# Side-chain chemistry of a nanobody against a DUF2187 protein

The site considered here, on a DUF2187 domain-containing protein from Bacilli, posed a problem of mixed chemistry. An exposed tryptophan and nearby isoleucines offered nonpolar surface, but asparagine, threonine and glutamate side chains lay among them. Burying nonpolar surface is generally favorable, whereas taking water away from a polar group is costly unless the binder supplies a new partner.

Target sequence: MAFQPHEKEVSEFVAARYIGEWISFTRNGVDVNGTIFKIMDNSVIVEISPEDAKEIGAASNMTVISHKKYRIIEA

Starting nanobody (VHH): ELQLVESGGGLVQAGGSLTVSCAASGDTFNIKNMGWSRQAPGKERELVAKIWSGGSTSYADTVKGRFTISRDNAKNTLYLQMNSLKPEDTAMYYCAALVWRGGRAYAHWGQGTQVTVSG

The predicted pose of the binder on its target:
């Protein structure tokens, strides 16, 4: 019995992501905007402003966020 | 309402320079970030440069060292200075602004200005 390929739905979401895409997320009660720097299987590396990095306590202006925890910024 | 109008596009020879502008008007108070994206025929839109409200900038690797983004807050105008232009830079260039409204970010886009690099 083969396991079901629910990975296909995650792959379709991830496949639609692109480098430079505008996203938003909330961390430590702070709303943050950034752009996708790198796409990984379960997460993205997002580039955020140095000011936001300081506010959320991030070690750098490149931070990792799960695909489940950010939104695409729409018009 | 926020309106974004790009200008300054045109035909330029390879190795040349061009500045495109984006005039923001109307409800400009809540603009958080601005940027330039481009789209060539048959290709996906590509983020080229962005500037955050604090003045920090970021560039796509394909344009680093050649393009400079800047903003004149008094005029609500965003600029992209493009130097050492290549035929690969040929695209429609779009201005975008991210605005904060009701706890959520929204993107506004201009109509675009065409840059064509021959040569």
């Amino acid at each position: 019995m083969a396991f079901q390929p629910h990975e296909k739905e995650v792959s379709e979401f991830v496949a639609a992501r692109y480098i430079g895409e505008w996203i938003s997320f909330t961390r430590n009660g702070v709303d943050v905007n950034g752009t996708i720097f790198k796409i990984m299987d379960n997460s993205v590396i997002v580039e955020i402003s140095p000011e936001d990095a300081k506010e959320i306590g991030a070690a750098s202006n490149m931070t990792v966020i799960s695909h489940k925890k950010y939104r695409i910024i729409e018009a | 309402e926020l309106q974004l109008v790009e200008s300054g596009g045109g035909l330029v020879q390879a190795g040349g320079s061009l500045t495109v502008s984006c005039a923001a008007s109307g409800d400009t108070f809540n603009i958080k970030n601005m940027g330039w994206s481009r789209q060539a025929p048959g290709k996906e839109r590509e983020l080229v440069a962005k500037i955050w409200s604090g003045g920090s900038t970021s560039y796509a690797d394909t344009v680093k060292g050649r393009f400079t983004i800047s903003r004149d807050n008094a005029k609500n105008t965003l600029y992209l200075q493009m130097n050492s232009l290549k035929p690969e830079d040929t695209a429609m260039y779009y201005c975008a602004a991210l605005v904060w409204r009701g706890g959520r970010a929204y993107a506004h886009w201009g109509q675009g200005t065409q840059v064509t690099v021959s040569g």

Residues are numbered sequentially along each chain, not by an antibody scheme. All structures and binding changes described here were computational predictions, not experimental observations.

In the starting model, binder Asn33 in CDR1, Leu47 in the framework, Lys50 in CDR2 and Leu98 in CDR3 gathered around target Trp22. CDR2 also engaged target Thr35 and the stretch from Glu47 to Pro50, while CDR3 ran alongside the target's C-terminal residues. Each mutant was made from, and compared with, the best design so far, called the reference. All mutations were in the binder.

1. S58R+A105L was predicted to weaken binding. In the reference, binder Ser58 in CDR2 hydrogen-bonded to target Glu47, and Ala105 in CDR3 rested against target Ile73. The mutant could not be placed reliably on the target, so its contacts were unknown. Arginine can pair with glutamate, but it is much longer than serine and may not have fitted. Since both side chains grew at once, neither could be singled out.

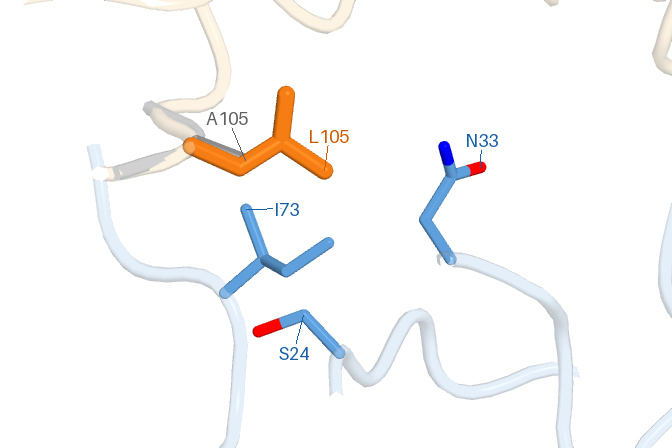
A105L is shown near target Ser24, Asn33 and Ile73, with the old side chain in gray, the new one in orange and target residues in blue. The close-ups each come from a single predicted structure, whose polar contacts are dashed; the description keeps to bonds found in a majority of the models.

2. Y106H left predicted binding about the same, and the reference was kept. Binder Tyr106 in CDR3 only grazed target Ile73, Glu74 and Ala75, and histidine did likewise. With neither ring much engaged, there was probably little to lose or gain.

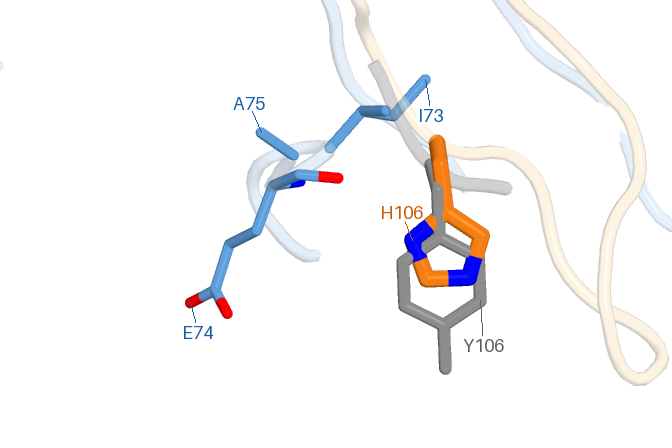
Y106H is shown beside target Ile73, Glu74 and Ala75.

3. W52L+R104E was a poorer predicted binder. Binder Trp52 in CDR2 had lain against target Glu47, Ile48 and Ser49, while Arg104 in CDR3 sat near the similarly charged target Arg71. Glutamate could in principle relieve that repulsion, but leucine offers much less surface than an indole ring. Lost packing may have outweighed any electrostatic benefit, although the mutant had no dependable structure and the mutations were not separated.

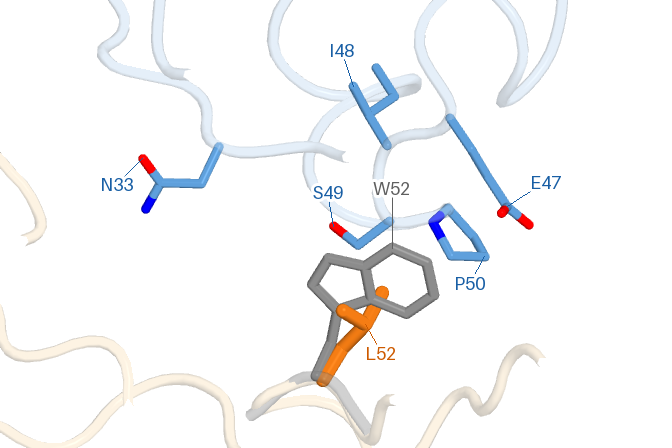
W52L is overlaid on the reference pose, with target Asn33, Glu47, Ile48, Ser49 and Pro50.

4. S58D+Y106F scored below the reference. The mutations replaced the binder serine that bonded to target Glu47 and removed the hydroxyl from the lightly engaged binder Tyr106. A carboxylate placed next to a glutamate would be a plausible source of repulsion, but the mutant's position on the target was uncertain, and a contribution from phenylalanine could not be excluded.

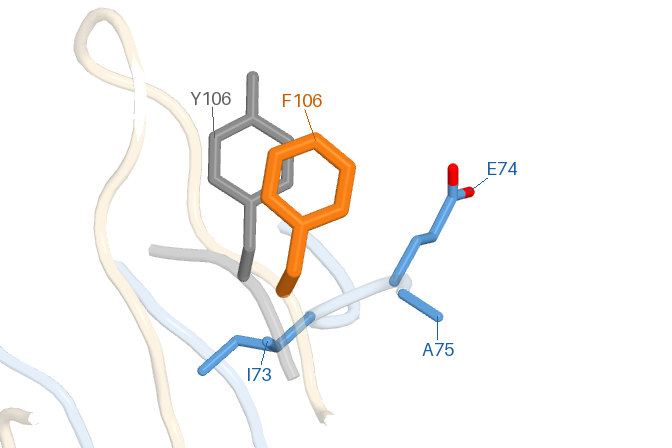
Y106F is overlaid on the reference pose, with target Ile73, Glu74 and Ala75.

5. Y106K was predicted to bind about as well as the reference and was not retained. Where tyrosine had only brushed the target's tail, binder Lys106 packed against target Ala75. An added contact need not bring a net gain, and here the cost of ordering a flexible side chain may have offset it.

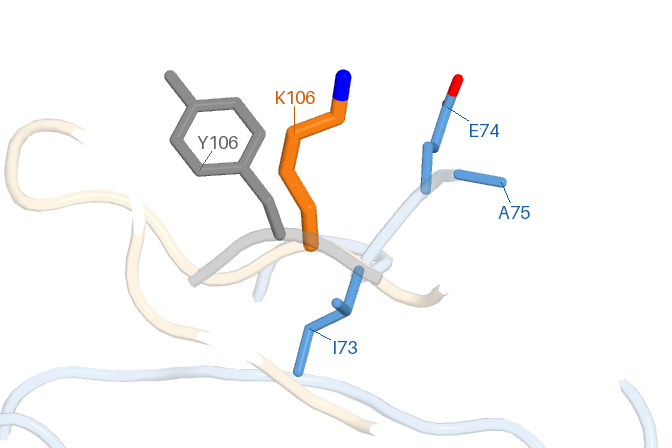
Y106K is shown with target Ile73, Glu74 and Ala75.

6. W52P was expected to reduce affinity. It removed the ring that had covered target Glu47, Ile48 and Ser49, and no trustworthy bound arrangement emerged. Proline is small, lacks a backbone NH and restricts the chain's geometry, so it could have distorted CDR2 as well as giving up contact area.

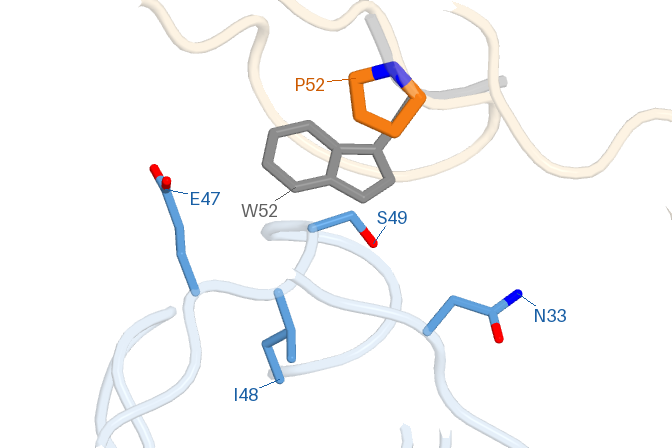
W52P is superimposed on the reference pose, near target Asn33, Glu47, Ile48 and Ser49.

7. W52F was predicted to bind worse. Phenylalanine kept an aromatic ring at the position that had faced target Glu47 through Ser49, yet the model could not settle on a placement. Aromatic character alone therefore seemed insufficient, and the larger surface or particular shape of tryptophan probably mattered.

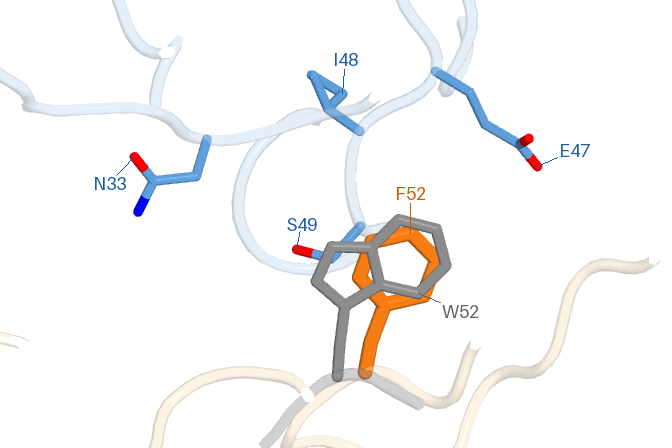
W52F is shown with target Asn33, Glu47, Ile48 and Ser49.

8. G54D scored about level with the reference, which stayed in place. Binder Gly54 in CDR2 lay at the rim of the interface, just within reach of target Glu51. Aspartate might have repelled that residue, but no penalty was apparent. Because the mutant's pose was unreliable, this was only weak evidence that the position tolerated an acid.

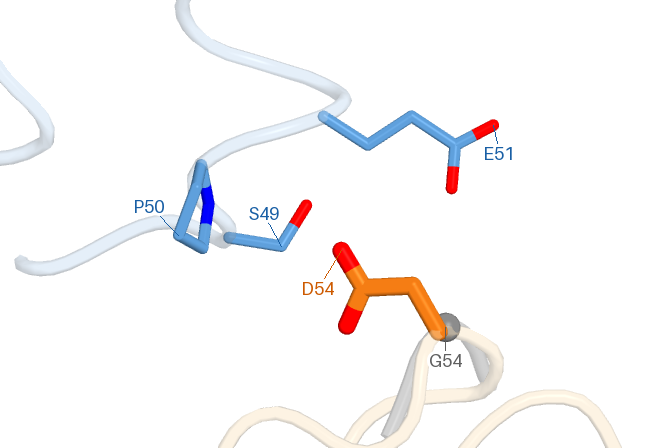
G54D is shown near target Ser49, Pro50 and Glu51.

9. N33L+A105I made no appreciable difference to predicted binding and was set aside. Binder Asn33 had packed against target Trp22, whereas Leu33 merely skimmed the target's own Asn33. Binder Ile105 kept the contact that alanine had made with target Ile73. Elsewhere, target Trp22 gained a contact with binder Ala96 and lost its contact with binder Lys50, and binder Arg104 was no longer close to target Arg71. These gains and losses may have cancelled.

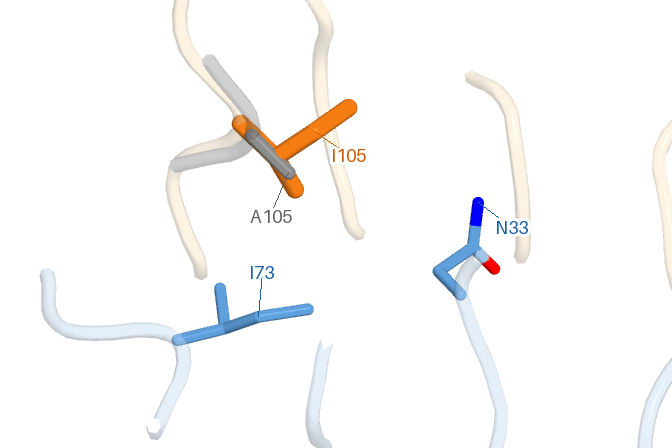
A105I is shown beside target Asn33 and Ile73.

10. A107G left expected affinity essentially unchanged and was not carried forward. Binder Ala107 in CDR3 formed a backbone-to-backbone hydrogen bond with target Glu74, and glycine preserved it. Such a bond needs no side chain, which probably explained why the methyl group was dispensable.

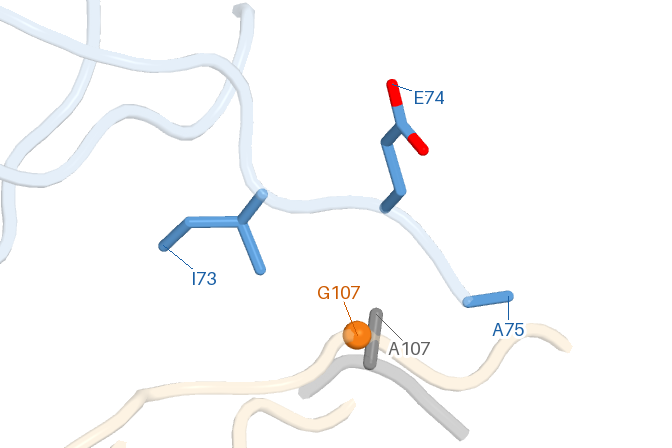
A107G is shown with target Ile73, Glu74 and Ala75.

11. Y106D was predicted to weaken binding. The binder's tyrosine had made only glancing contact with the target's tail, and the aspartate mutant gave no credible pose. Since histidine and lysine had been tolerated, loss of tyrosine was an unlikely cause. A negative charge near target Glu74 was the more plausible one.

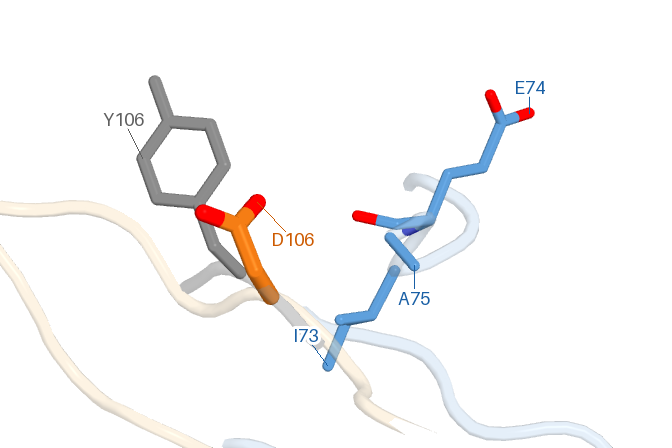
Y106D is shown next to target Ile73, Glu74 and Ala75.

12. A107Q was predicted to strengthen binding, and this mutant became the reference. Binder Gln107 made the same main-chain hydrogen bond to target Glu74 as alanine had, so the contacts did not explain the gain. Glutamine does offer longer reach and an amide that can both donate and accept hydrogen bonds, which might suit an exposed stretch of target backbone.

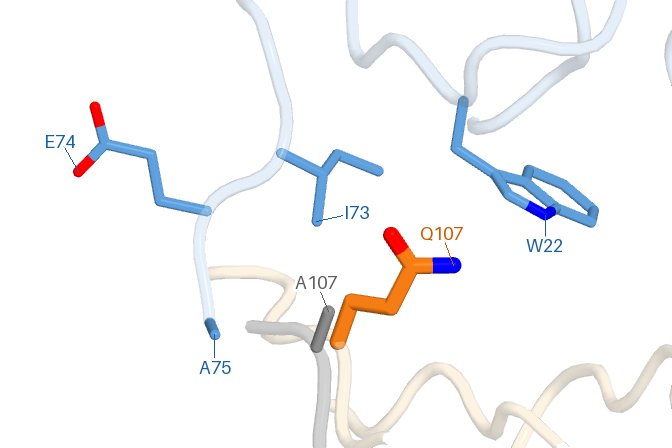
A107Q is shown with target Trp22, Ile73, Glu74 and Ala75.

13. A105L+Y106H was a better predicted binder, and both mutations joined A107Q in the reference. Binder Leu105 met target Ile73 as alanine had, but with a larger nonpolar side chain. Binder His106 packed against target Ala75 and hydrogen-bonded to its backbone, where tyrosine had hardly made contact. Binder Trp52 also reached target Trp22, while binder Trp100 lost its contact with target Asp31. Y106H had been neutral in the starting design, so its new contacts may have depended on its altered neighbors. Neither mutation was tried alone alongside Gln107, so the credit belonged to the pair.

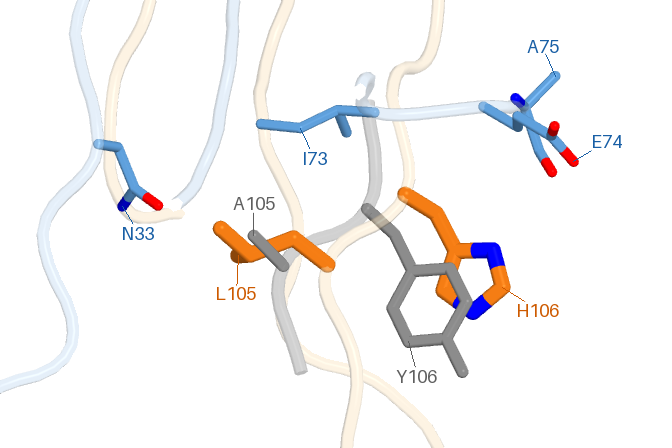
A105L and Y106H are shown with target Asn33, Ile73, Glu74 and Ala75.

14. N33D+K50E scored far below the reference. Binder Lys50 had lain against target Trp22 and Thr35, hydrogen-bonded to that threonine and formed a salt bridge with target Glu47. In the mutant the nanobody shifted. Its Glu50 touched and hydrogen-bonded to target Trp22, and its Asp33 bonded to target Asn33 in place of the earlier packing against that tryptophan. Binder Trp52 also parted from target Trp22, and binder His106 from target Ala75. Exchanging a salt bridge for like charges was a likely cause, though this pair alone could not establish it.

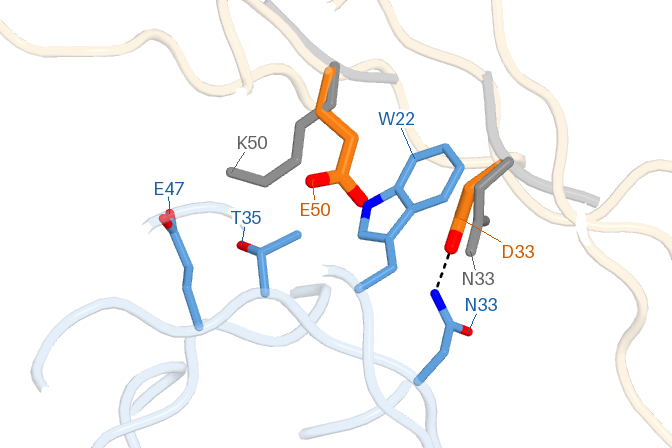
K50E and N33D are shown with target Trp22, Asn33, Thr35 and Glu47.

15. W52M was expected to reduce affinity sharply. In the reference, binder Trp52 now spanned target Trp22 as well as Glu47, Ile48 and Ser49. With methionine, the complex could not be modelled with confidence. A flexible hydrophobic chain was apparently no substitute for a broad, rigid ring, in keeping with the other replacements at this position.

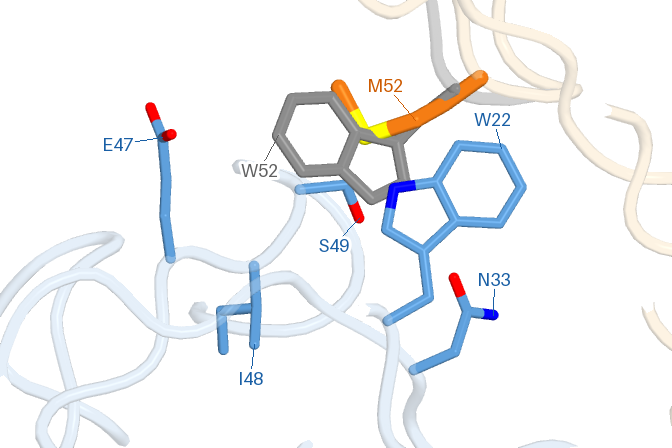
W52M is shown among target Trp22, Asn33, Glu47, Ile48 and Ser49.

16. K50L+Q107W was predicted to bind far worse. Leucine could supply neither the salt bridge to target Glu47 nor the hydrogen bond to target Thr35 that binder Lys50 had made. Tryptophan, meanwhile, added bulk where the binder's backbone paired with target Glu74. Either change could have been damaging, and the mutant yielded no reliable structure to help distinguish them.

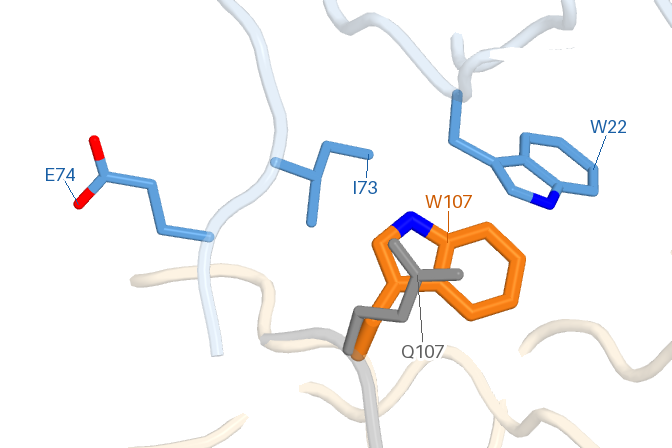
Q107W is laid onto the reference pose, with target Trp22, Ile73 and Glu74.

17. N33I was a much poorer predicted binder. Locally little seemed amiss, since binder Ile33 kept the packing against target Trp22 and also touched target Asn33. However, binder Trp52 lost its contact with target Trp22, and binder His106 lost both its packing and its hydrogen bond with target Ala75. The β-branched side chain may have changed how the nanobody was seated, at the expense of contacts in other loops.

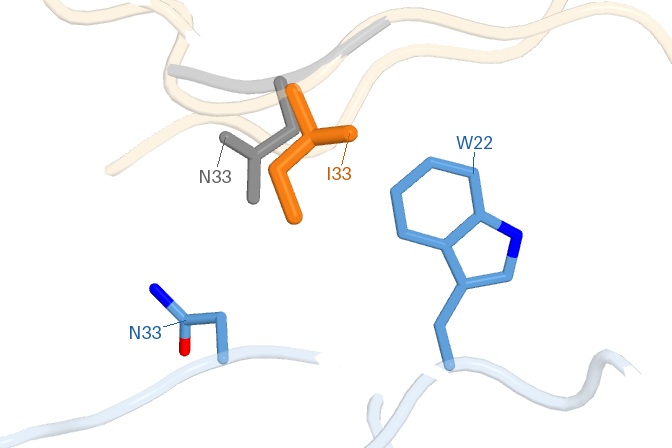
N33I is shown beside target Trp22 and Asn33.

18. N33D was predicted to strengthen binding greatly and was adopted into the reference. Binder Asp33 kept asparagine's packing against target Trp22 and added a hydrogen bond to target Asn33. Binder Lys32 also bonded to that asparagine, while binder Lys50 gained packing against target Glu47 and binder Trp52 against target Gly34. Aspartate is nearly the same shape as asparagine but is a stronger hydrogen-bond acceptor, which probably let it engage the target's amide without disturbing the fit. This result also pointed to K50E as the source of the loss in mutant 14.

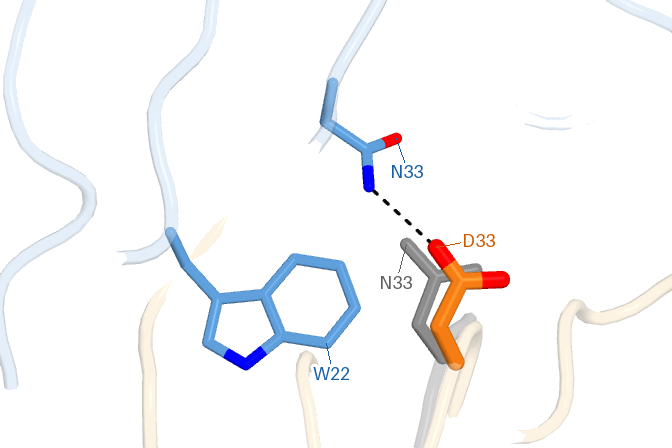
N33D is shown beside target Trp22 and Asn33.

The best design overall was mutant 18, which carried N33D+A105L+Y106H+A107Q. It was predicted to bind far better than the starting nanobody, and its interface was modelled with confidence.

Final sequence: ELQLVESGGGLVQAGGSLTVSCAASGDTFNIKDMGWSRQAPGKERELVAKIWSGGSTSYADTVKGRFTISRDNAKNTLYLQMNSLKPEDTAMYYCAALVWRGGRLHQHWGQGTQVTVSG

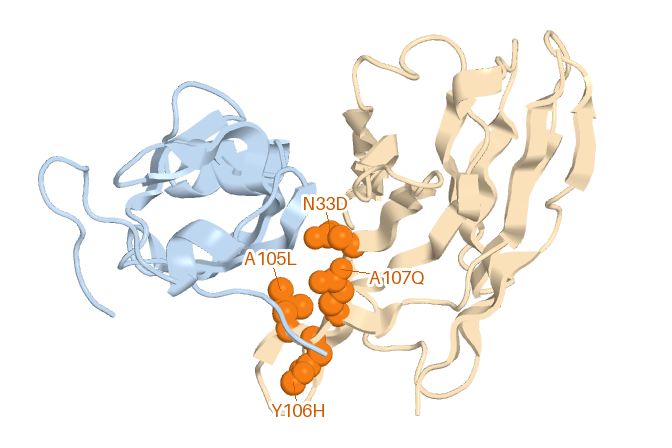
The whole final complex is shown with the target in pale blue, the binder in pale orange and the side chains that differ from the start as orange spheres.

Taken together, the predictions favored a binder that packed around target Trp22 while giving the neighboring polar groups partners. In CDR2, this meant tryptophan at position 52, reaching target Trp22, Gly34 and Glu47 through Ser49, and lysine at 50, bonded to target Thr35 and Glu47. Binder Ser58 supplied a small hydrogen-bonding partner for the same glutamate. In CDR1, aspartate was preferred at 33, where it joined binder Lys32 in holding target Asn33. Binder Leu47, Ser56 and Leu98 added packing but were never varied.

Along the target's tail, the favored CDR3 combination was nonpolar leucine at 105 against target Asn33 and Ile73, histidine at 106 bonded to the backbone of target Ala75, and glutamine at 107. In the final model, that glutamine hydrogen-bonded to the backbone of target Ile73 while keeping its main-chain bond with target Glu74.

The predictions argued against smaller side chains at binder position 52, isoleucine at 33, and acids at 50 or 106, both close to target glutamates. Leucine at 50, arginine or aspartate at 58, glutamate at 104 and tryptophan at 107 appeared only in lower-scoring double mutants, so the case against each was less certain.